Designing an antibody Fv against an archaeal phage tail assembly protein

An arginine on a helix of this archaeal phage tail assembly protein faces the starting antibody's light chain, while the heavy chain covers neighbouring hydrophobic and acidic residues. All structures and effects on binding described here are computed, and none is measured.

Target: MSELDILVGKPMTKNIGGVELTLHPLTLEDFDVAVQAASDDDQVRAKGIIALVKRTLEKSYPNEKNLMKKIGLRYMADLVTFCLEVNGLSGETTPLEKGGDQQMKSDSQG

Starting Fv: VH: EVQLVESGGGLIQPGGSLRLSCAASGLTFRSLFHHWVRQAPGKGLEWVSVLYLGVFTNYADSVKGRFTISRNNSKNTLYLQMNSLRAEDTAIYYCARFFSPERQSWGQGTLVTVSS VL: DIQMTQSPSSVSASVGDRVTITCRASQGIDDYLAWYQQKPGKAPQLLIYAASSLLSGVPPRFSGSGSGTDFTLTITSLQPEDFASYYCQQQDLVQGYTFGGGTKVEIK

Predicted complex (target, then binder):
């Protein structure tokens, strides 16, 4: 298992709102959220990105309760971009793999 | 490496409507914020609207209720629907895509002239 | 809506001069401020984000400072390619993305 430590993501630090935030990347256990955040469907993508932020904050600050209810909405742009960077989702991408047999949600128009 | 091209500008009478388009081509970074910014001839830049995370919108007070920002994902195209146009809406309209404050792409602009 | 008051509206200057441009927000915006350069017939180009962070490839003679409501762009030794218009933009998501009125830097 020590050879696999190279694949464990590193935390990153950024100042947001005058606060130094250190965020830890999610893992393969959160692949569902990564797929959602990369969706071509706007509503699925918005939910996926919000879930990505929520899980990243919970992993990084496990002793801080209800952060999603406390952090001001003005910081959402910075938090979203930072969470995407920490999780390796910030660059140019093809859509992430759909994973088996889901995501074929009906949609009226994207 | 994103290229943004606006279209749909032209001459229109006051009270009329136009729809601007902004087509993106090339490999794109994950754009989170889609903007329209305008510039009246000889004047400064004015922010018009943002669409972010695909579903959330905001508008400058001067255009709220008259302009609607939207996009078509399959065509990779951003739109600005402009209704009840006024002479003061005359401007070059730019589209812009931001991943973050420092990672931005801008189009070259399209001219809208609102005149009697 | 946040008002962004930018001054001066124009500056006549010579190559080698120091130019200072100020921008004031009507309410606090932390460091959510960008500076842009625009040349005639072109889209704006980002110079500085987060009030003081210089974009990669922008010459070090450009610097930004300030936080809260008062911000400054400084060009320490004006070069021929710096004659352009400059704009601040607040980037507080809730308040929109309001621009200052602009500063035209002209050759003396």
């Amino acid at each position: 298992m020590s050879e696999l430590d190279i694949l464990v993501g590193k935390p990153m630090t950024k100042n947001i709102g005058g606060v130094e935030l250190t965020l830890h990347p999610l893992t393969l256990e959160d692949f569902d959220v990564a797929v959602q955040a990369a969706s071509d469907d706007d509503q699925v993508r918005a939910k996926g990105i919000i879930a990505l932020v929520k899980r990243t904050l919970e992993k990084s600050y496990p002793n801080e309760k209800n952060l999603m209810k406390k952090i001001g909405l003005r910081y959402m742009a910075d938090l979203v971009t930072f969470c995407l960077e920490v999780n390796g989702l910030s660059g140019e991408t093809t859509p992430l793999e759909k994973g088996g047999d889901q995501q074929m949600k009906s949609d009226s128009q994207g | 490496e994103v290229q943004l091209v606006e279209s749909g500008g032209g001459l229109i009478q006051p009270g009329g409507s136009l729809r601007l388009s902004c087509a993106a081509s090339g490999l794109t970074f994950r754009s989170l914020f889609h903007h329209w910014v305008r510039q009246a001839p000889g004047k400064g830049l004015e922010w018009v609207s943002v669409l972010y995370l695909g579903v959330f919108t905001n508008y400058a007070d001067s255009v709220k209720g008259r302009f609607t920002i939207s996009r078509n994902n399959s065509k990779n195209t951003l739109y600005l629907q402009m209704n009840s146009l006024r002479a003061e809406d005359t401007a070059i309209y730019y589209c812009a895509r931001f991943f973050s404050p420092e990672r931005q792409s801008w189009g070259q602009g399209t001219l809208v002239t609102v005149s009697s | 809506d946040i008002q962004m008051t930018q001054s001066p509206s124009s500056v006549s200057a010579s190559v080698g001069d120091r130019v200072t441009i100020t921008c004031r927000a009507s309410q606090g915006i932390d460091d959510y401020l960008a500076w842009y350069q625009q040349k005639p017939g072109k889209a704006p180009q980002l110079l500085i984000y987060a009030a003081s962070s210089l974009l990669s490839g922008v010459p070090p003679r450009f610097s930004g400072s300030g936080s809260g409501t008062d911000f400054t762009l400084t060009i320490t030794s004006l070069q021929p390619e710096d004659f352009a218009s400059y704009y601040c933009q607040q980037q507080d998501l809730v308040q929109g993305y309001t621009f200052g009125g602009g500063t035209k830097v002209e050759i003396k």

H: and L: mark heavy and light chain residues, numbered sequentially along each chain; unprefixed residues are the target's. Each mutant is made from and compared with the template, the best design so far.

Problem: H:Gly54 in CDR-H2 grazes Asp42 and Arg45, and H:Pro101 in CDR-H3 grazes Asp78. What do H:G54Y and H:P101A do together?

Solution: The pair is predicted to be strongly deleterious and is dropped. The mutant cannot be placed reliably on the target. Tyrosine may crowd the helix, or losing proline may loosen CDR-H3.

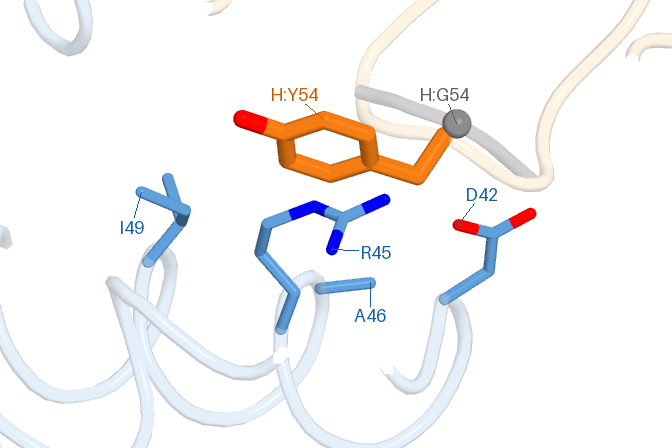
H:G54Y near Asp42, Arg45, Ala46 and Ile49, with the old side chain gray, the new one orange and target residues blue. Each close-up shows one of several predicted models, with close polar atoms joined by dashes; the discussion ignores those that don't recur across predictions.

Problem: H:Phe33 in CDR-H1 rests against Ala77. How does H:F33Q fare?

Solution: It is predicted to stabilize the complex and enters the template. Glutamine only brushes Ala77, but the Fv resettles: H:Tyr52 meets Ala77, L:Tyr32 meets Arg74, and the H:Phe99 backbone hydrogen-bonds to Thr81. H:Phe29 and L:Val94 loosen from Glu92 and Arg74, respectively. Removing the ring probably lets its neighbours sit better.

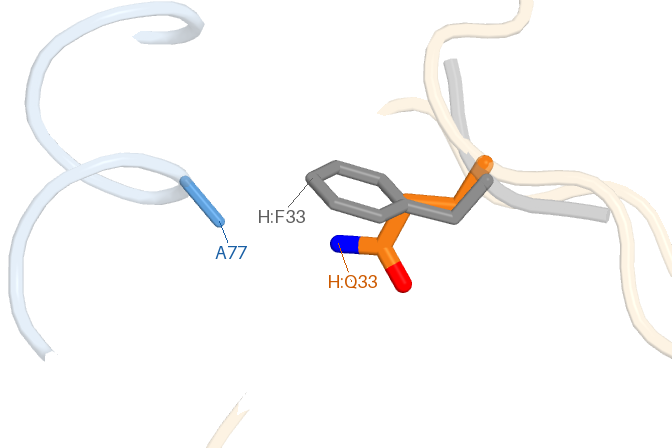
H:F33Q beside Ala77.

Problem: H:Leu32 in CDR-H1 lies against Leu84. What follows from H:L32I?

Solution: The substitution is predicted to be deleterious, so leucine stays. Isoleucine contacts Val80 instead, and H:Arg71 gains a salt bridge to Asp42. Branching nearer the backbone may suit this hydrophobic patch less well.

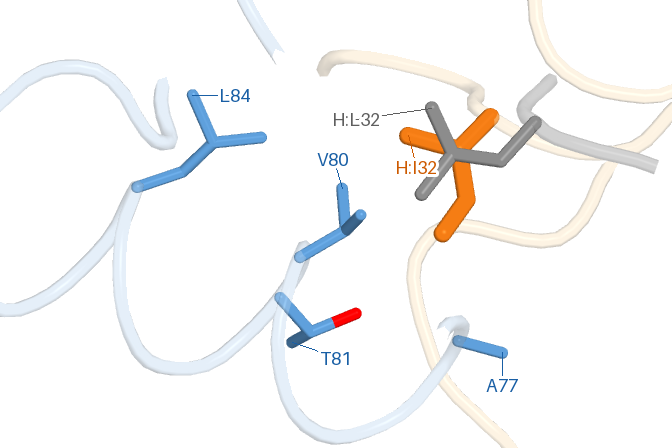
H:L32I among Ala77, Val80, Thr81 and Leu84.

Problem: H:Leu27 in CDR-H1 leans on Glu92, and H:Gly54 skims Asp42. What is the effect of H:L27K with H:G54S?

Solution: Together they are predicted to destabilize the complex, and neither is kept. Lysine touches Glu92 without forming a salt bridge. Serine contacts Asp42 and hydrogen-bonds to Arg45, but H:Asn73 loses its hydrogen bond to Asp42, which may outweigh that gain.

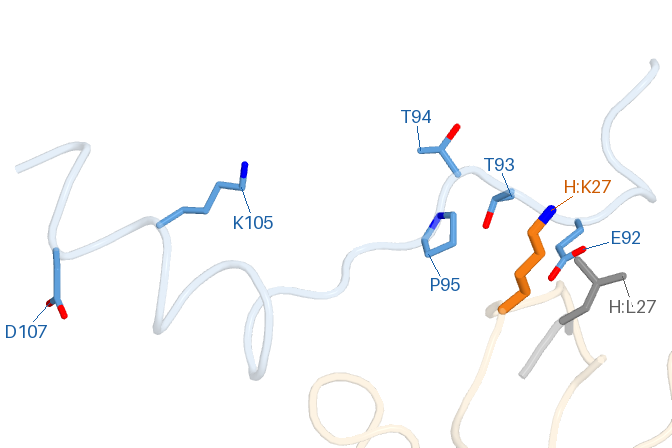
H:L27K near Glu92, Thr93, Thr94 and Pro95.

Problem: H:Phe29 in CDR-H1 now just reaches Glu92. Does H:F29Y matter?

Solution: The predicted effect is neutral, and the template stands. Tyrosine only skirts Ser90, Gly91 and Glu92, so its hydroxyl apparently finds no useful partner.

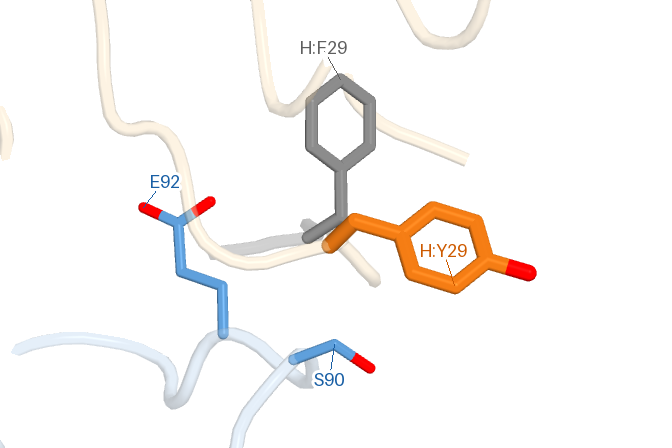
H:F29Y near Ser90 and Glu92, with the old binder superimposed on the new pose.

Problem: H:Tyr52 in CDR-H2 covers Ala77, while L:Asp30 in CDR-L1 forms a salt bridge with Arg74 and a hydrogen bond with Tyr75. What happens with H:Y52V and L:D30I?

Solution: This mutant is predicted to be deleterious and is set aside. Valine contacts Met76, and isoleucine lies against Gly17, Arg74 and Tyr75 without the polar bonds. Arg74 also trades L:Tyr32 for L:Val94. Losing either the ring or the charge could be responsible.

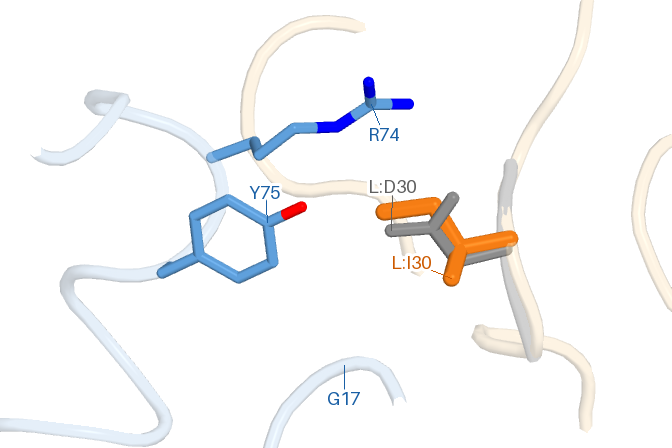
L:D30I beside Gly17, Arg74 and Tyr75.

Problem: H:Tyr52 sits on Ala77, and L:Asp92 in CDR-L3 lies against Arg74 in a salt bridge. How does H:Y52S with L:D92E compare?

Solution: The combination is predicted to destabilize the complex severely and is discarded. No dependable binding geometry emerges. Glutamate preserves the charge, so suspicion falls on serine leaving a hydrophobic surface uncovered, though this mutant cannot separate the two.

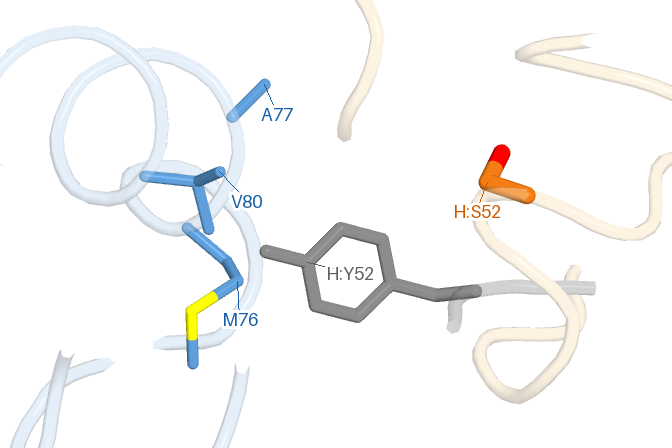
H:Y52S facing Met76, Ala77 and Val80.

Problem: L:Gly28 in CDR-L1 hydrogen-bonds to Arg74 through its backbone. What does L:G28I change?

Solution: It is predicted to be neutral, and glycine remains. Isoleucine makes the same bond, as fits an interaction that needs no side chain.

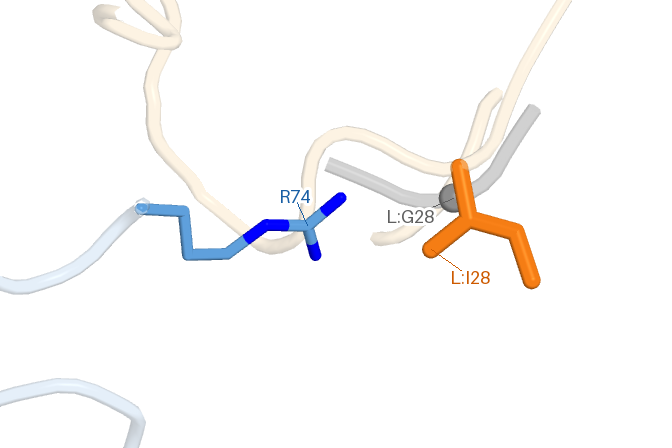
L:G28I beside Arg74.

Problem: H:Tyr52 contacts Ala77, and H:Ser100 in CDR-H3 lightly touches Thr81. What comes of H:Y52F plus H:S100R?

Solution: The net prediction is neutral, leaving the template unchanged. Phenylalanine spans Met76, Ala77 and Val80. The new arginine contacts Thr81, and both it and H:Arg103 form salt bridges with Glu92. However, H:Phe99 loses its hold on Thr81 and Glu85, so gains and losses plausibly cancel.

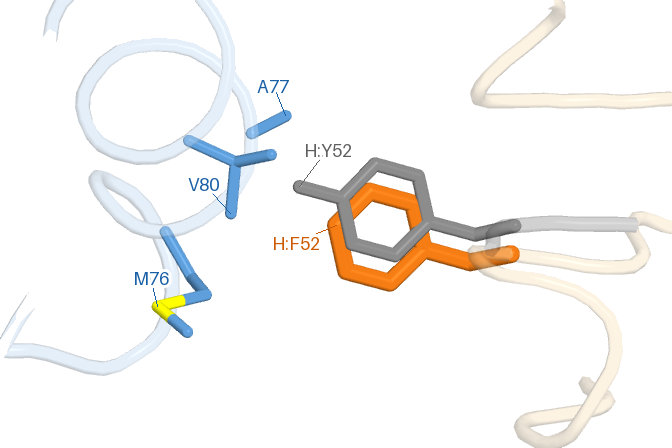
H:Y52F facing Met76, Ala77 and Val80.

Problem: H:Thr28 in CDR-H1 grazes Glu92 and Thr93, and L:Asp92 pairs with Arg74. What do H:T28R and L:D92E do?

Solution: The pair is predicted to be beneficial, and both join the template. Glutamate keeps the salt bridge, while arginine merely brushes Gly91 and Glu92. As the Fv shifts, H:Arg30 gains a backbone-to-backbone hydrogen bond with Ser90, and L:Val94 slips from Leu73. The new bond may explain the gain, but neither substitution can be credited alone. Glutamate's presence here also points to serine as the trouble in the H:Y52S mutant.

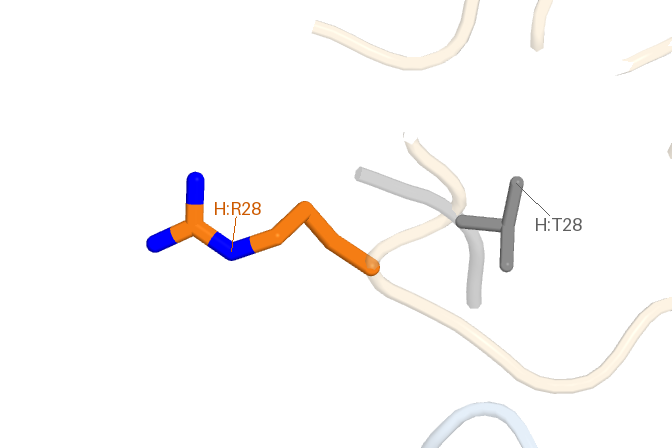
H:T28R, with the old binder superimposed on the new pose and no target residue near enough to draw.

Problem: H:Phe99 in CDR-H3 nestles against Thr81, Leu84, Glu85 and Ser90, with a backbone hydrogen bond to Thr81. What is the result of H:F99L?

Solution: It is predicted to be strongly deleterious, so phenylalanine stays. Leucine makes only glancing contact with Thr81 and Ser90, and H:Arg30 loses its Leu84 contact and Ser90 bond. The flat ring probably fills this site and steadies the surrounding contacts in a way leucine cannot.

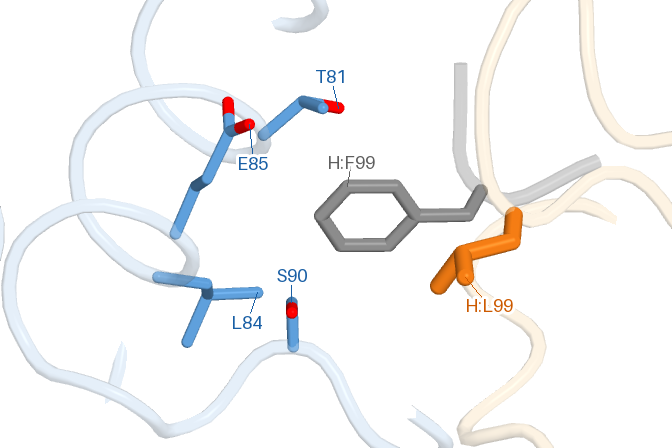
H:F99L among Thr81, Leu84, Glu85 and Ser90.

Problem: L:Val94 in CDR-L3 scarcely reaches Leu73. How does L:V94W fare?

Solution: Tryptophan is predicted to stabilize the complex and is carried forward. It lies against Leu73 and Met76 and hydrogen-bonds to the Leu73 backbone. The indole seems well matched, offering both a broad hydrophobic face and an NH donor.

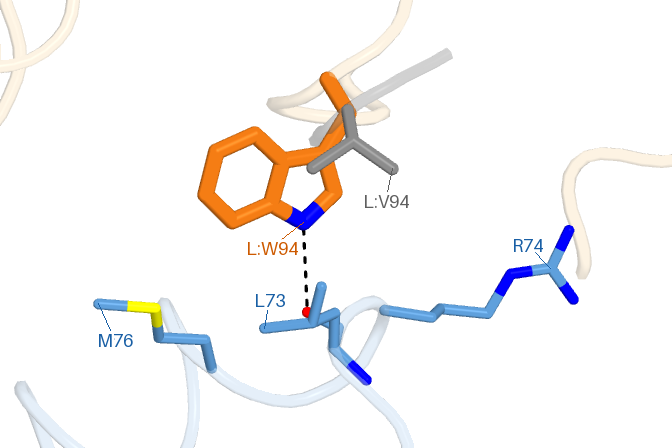
L:V94W beside Leu73, Arg74 and Met76.

Problem: H:Tyr52 now covers Met76 and Ala77. What does H:Y52F do alone?

Solution: It is predicted to be neutral and is not adopted. Phenylalanine covers the same residues, and H:Leu32 adds contact with Val80. The ring, rather than the hydroxyl, appears to do the work.

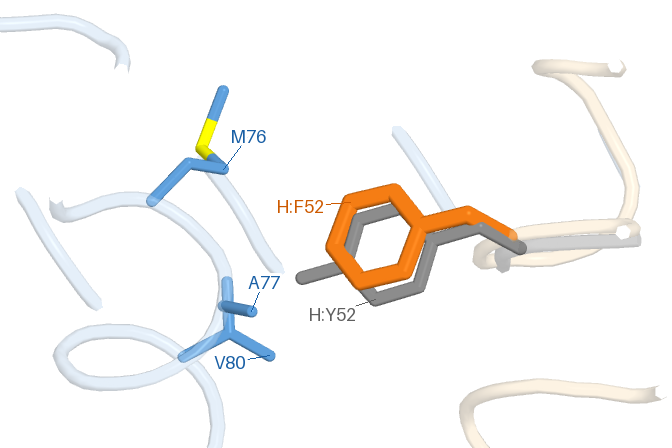
H:Y52F against Met76, Ala77 and Val80.

Problem: H:Val55 in CDR-H2 rests on Asp42, Gln43 and Ala46. Does H:V55I make a difference?

Solution: Again the prediction is neutral, and valine stays. Isoleucine meets the same residues, while H:Leu27 settles against Glu92. The extra carbon seems to fit without adding much.

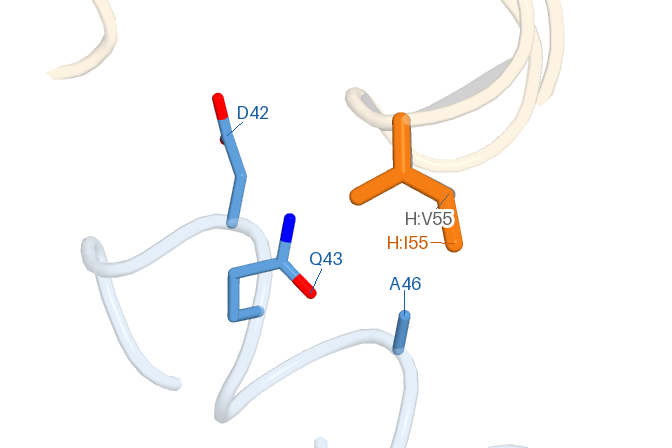
H:V55I beside Asp42, Gln43 and Ala46.

Problem: H:Phe99 still bonds to Thr81 and fits against Leu84, Glu85 and Ser90. What about H:F99Y?

Solution: This substitution is predicted to destabilize the complex greatly and is rejected. Tyrosine only skims Thr81 and Glu92, and the backbone bond is gone. A new salt bridge from H:Arg97 to Glu92 and light chain contacts with Tyr75 do not compensate. The site probably lacks room for the hydroxyl.

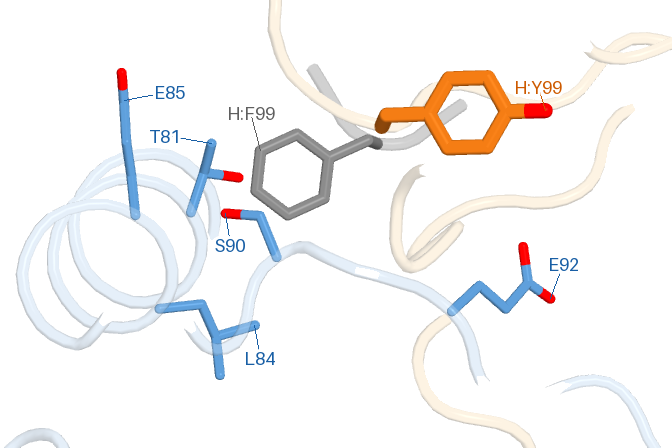
H:F99Y near Thr81, Leu84, Glu85, Ser90 and Glu92.

Problem: H:Gly54 grazes Asp42 and Arg45, and L:Leu93 in CDR-L3 grazes Ala77. What follows from H:G54P with L:L93K?

Solution: The mutant is predicted to be strongly deleterious, and the template is retained. Its placement is too uncertain to read contacts from. Proline may distort CDR-H2, or lysine may bring unwelcome charge to a hydrophobic surface.

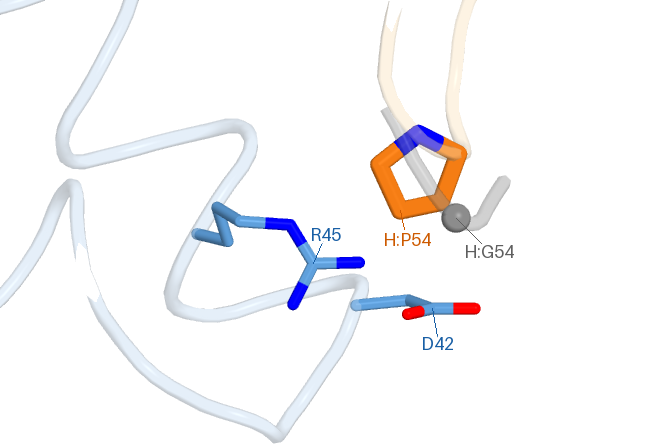
H:G54P near Asp42 and Arg45.

The best design carries H:T28R, H:F33Q, L:D92E and L:V94W. It is predicted to bind far better than the starting Fv, with a confidently modelled interface.

Final Fv: VH: EVQLVESGGGLIQPGGSLRLSCAASGLRFRSLQHHWVRQAPGKGLEWVSVLYLGVFTNYADSVKGRFTISRNNSKNTLYLQMNSLRAEDTAIYYCARFFSPERQSWGQGTLVTVSS VL: DIQMTQSPSSVSASVGDRVTITCRASQGIDDYLAWYQQKPGKAPQLLIYAASSLLSGVPPRFSGSGSGTDFTLTITSLQPEDFASYYCQQQELWQGYTFGGGTKVEIK

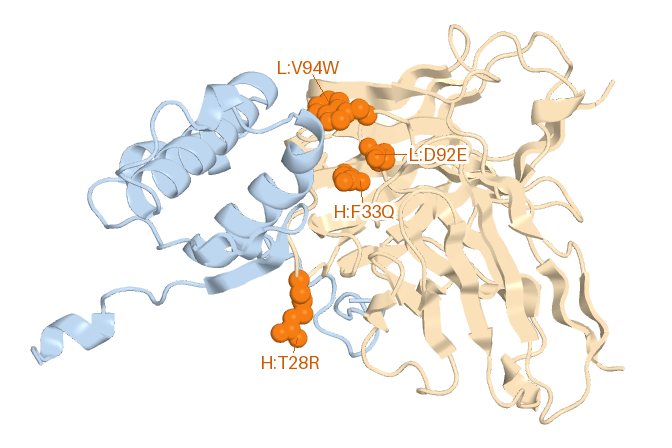
The final complex, with the target pale blue, the binder pale orange and side chains that differ from the start as orange spheres.

On the light chain, the predictions favor surrounding Arg74 with the acidic L:Asp30 and L:Glu92, the ring of L:Tyr32 and the backbone of L:Gly28. Beside it, Leu73 and Met76 suit the large, hydrogen-bonding L:Trp94.

On the heavy chain, they favor phenylalanine at H:99 against Thr81, Leu84, Glu85 and Ser90, and leucine at H:32 against Leu84. Met76 and Ala77 appear to want an aromatic ring at H:52, either tyrosine or phenylalanine, with glutamine preferred to phenylalanine at H:33. Valine or isoleucine serves at H:55. At the edges, H:Arg30 hydrogen-bonds to the backbone of Ala37, Leu89 and Ser90, and H:Asn73 to Asp40 and Asp42.

The predictions argue most clearly against leucine or tyrosine at H:99 and isoleucine at H:32. Small residues at H:52 and replacements for H:Gly54 also look unfavorable, though each was tried only alongside another substitution. Extra salt bridges to Glu92 bring no predicted gain when the fit of H:Phe99 is lost.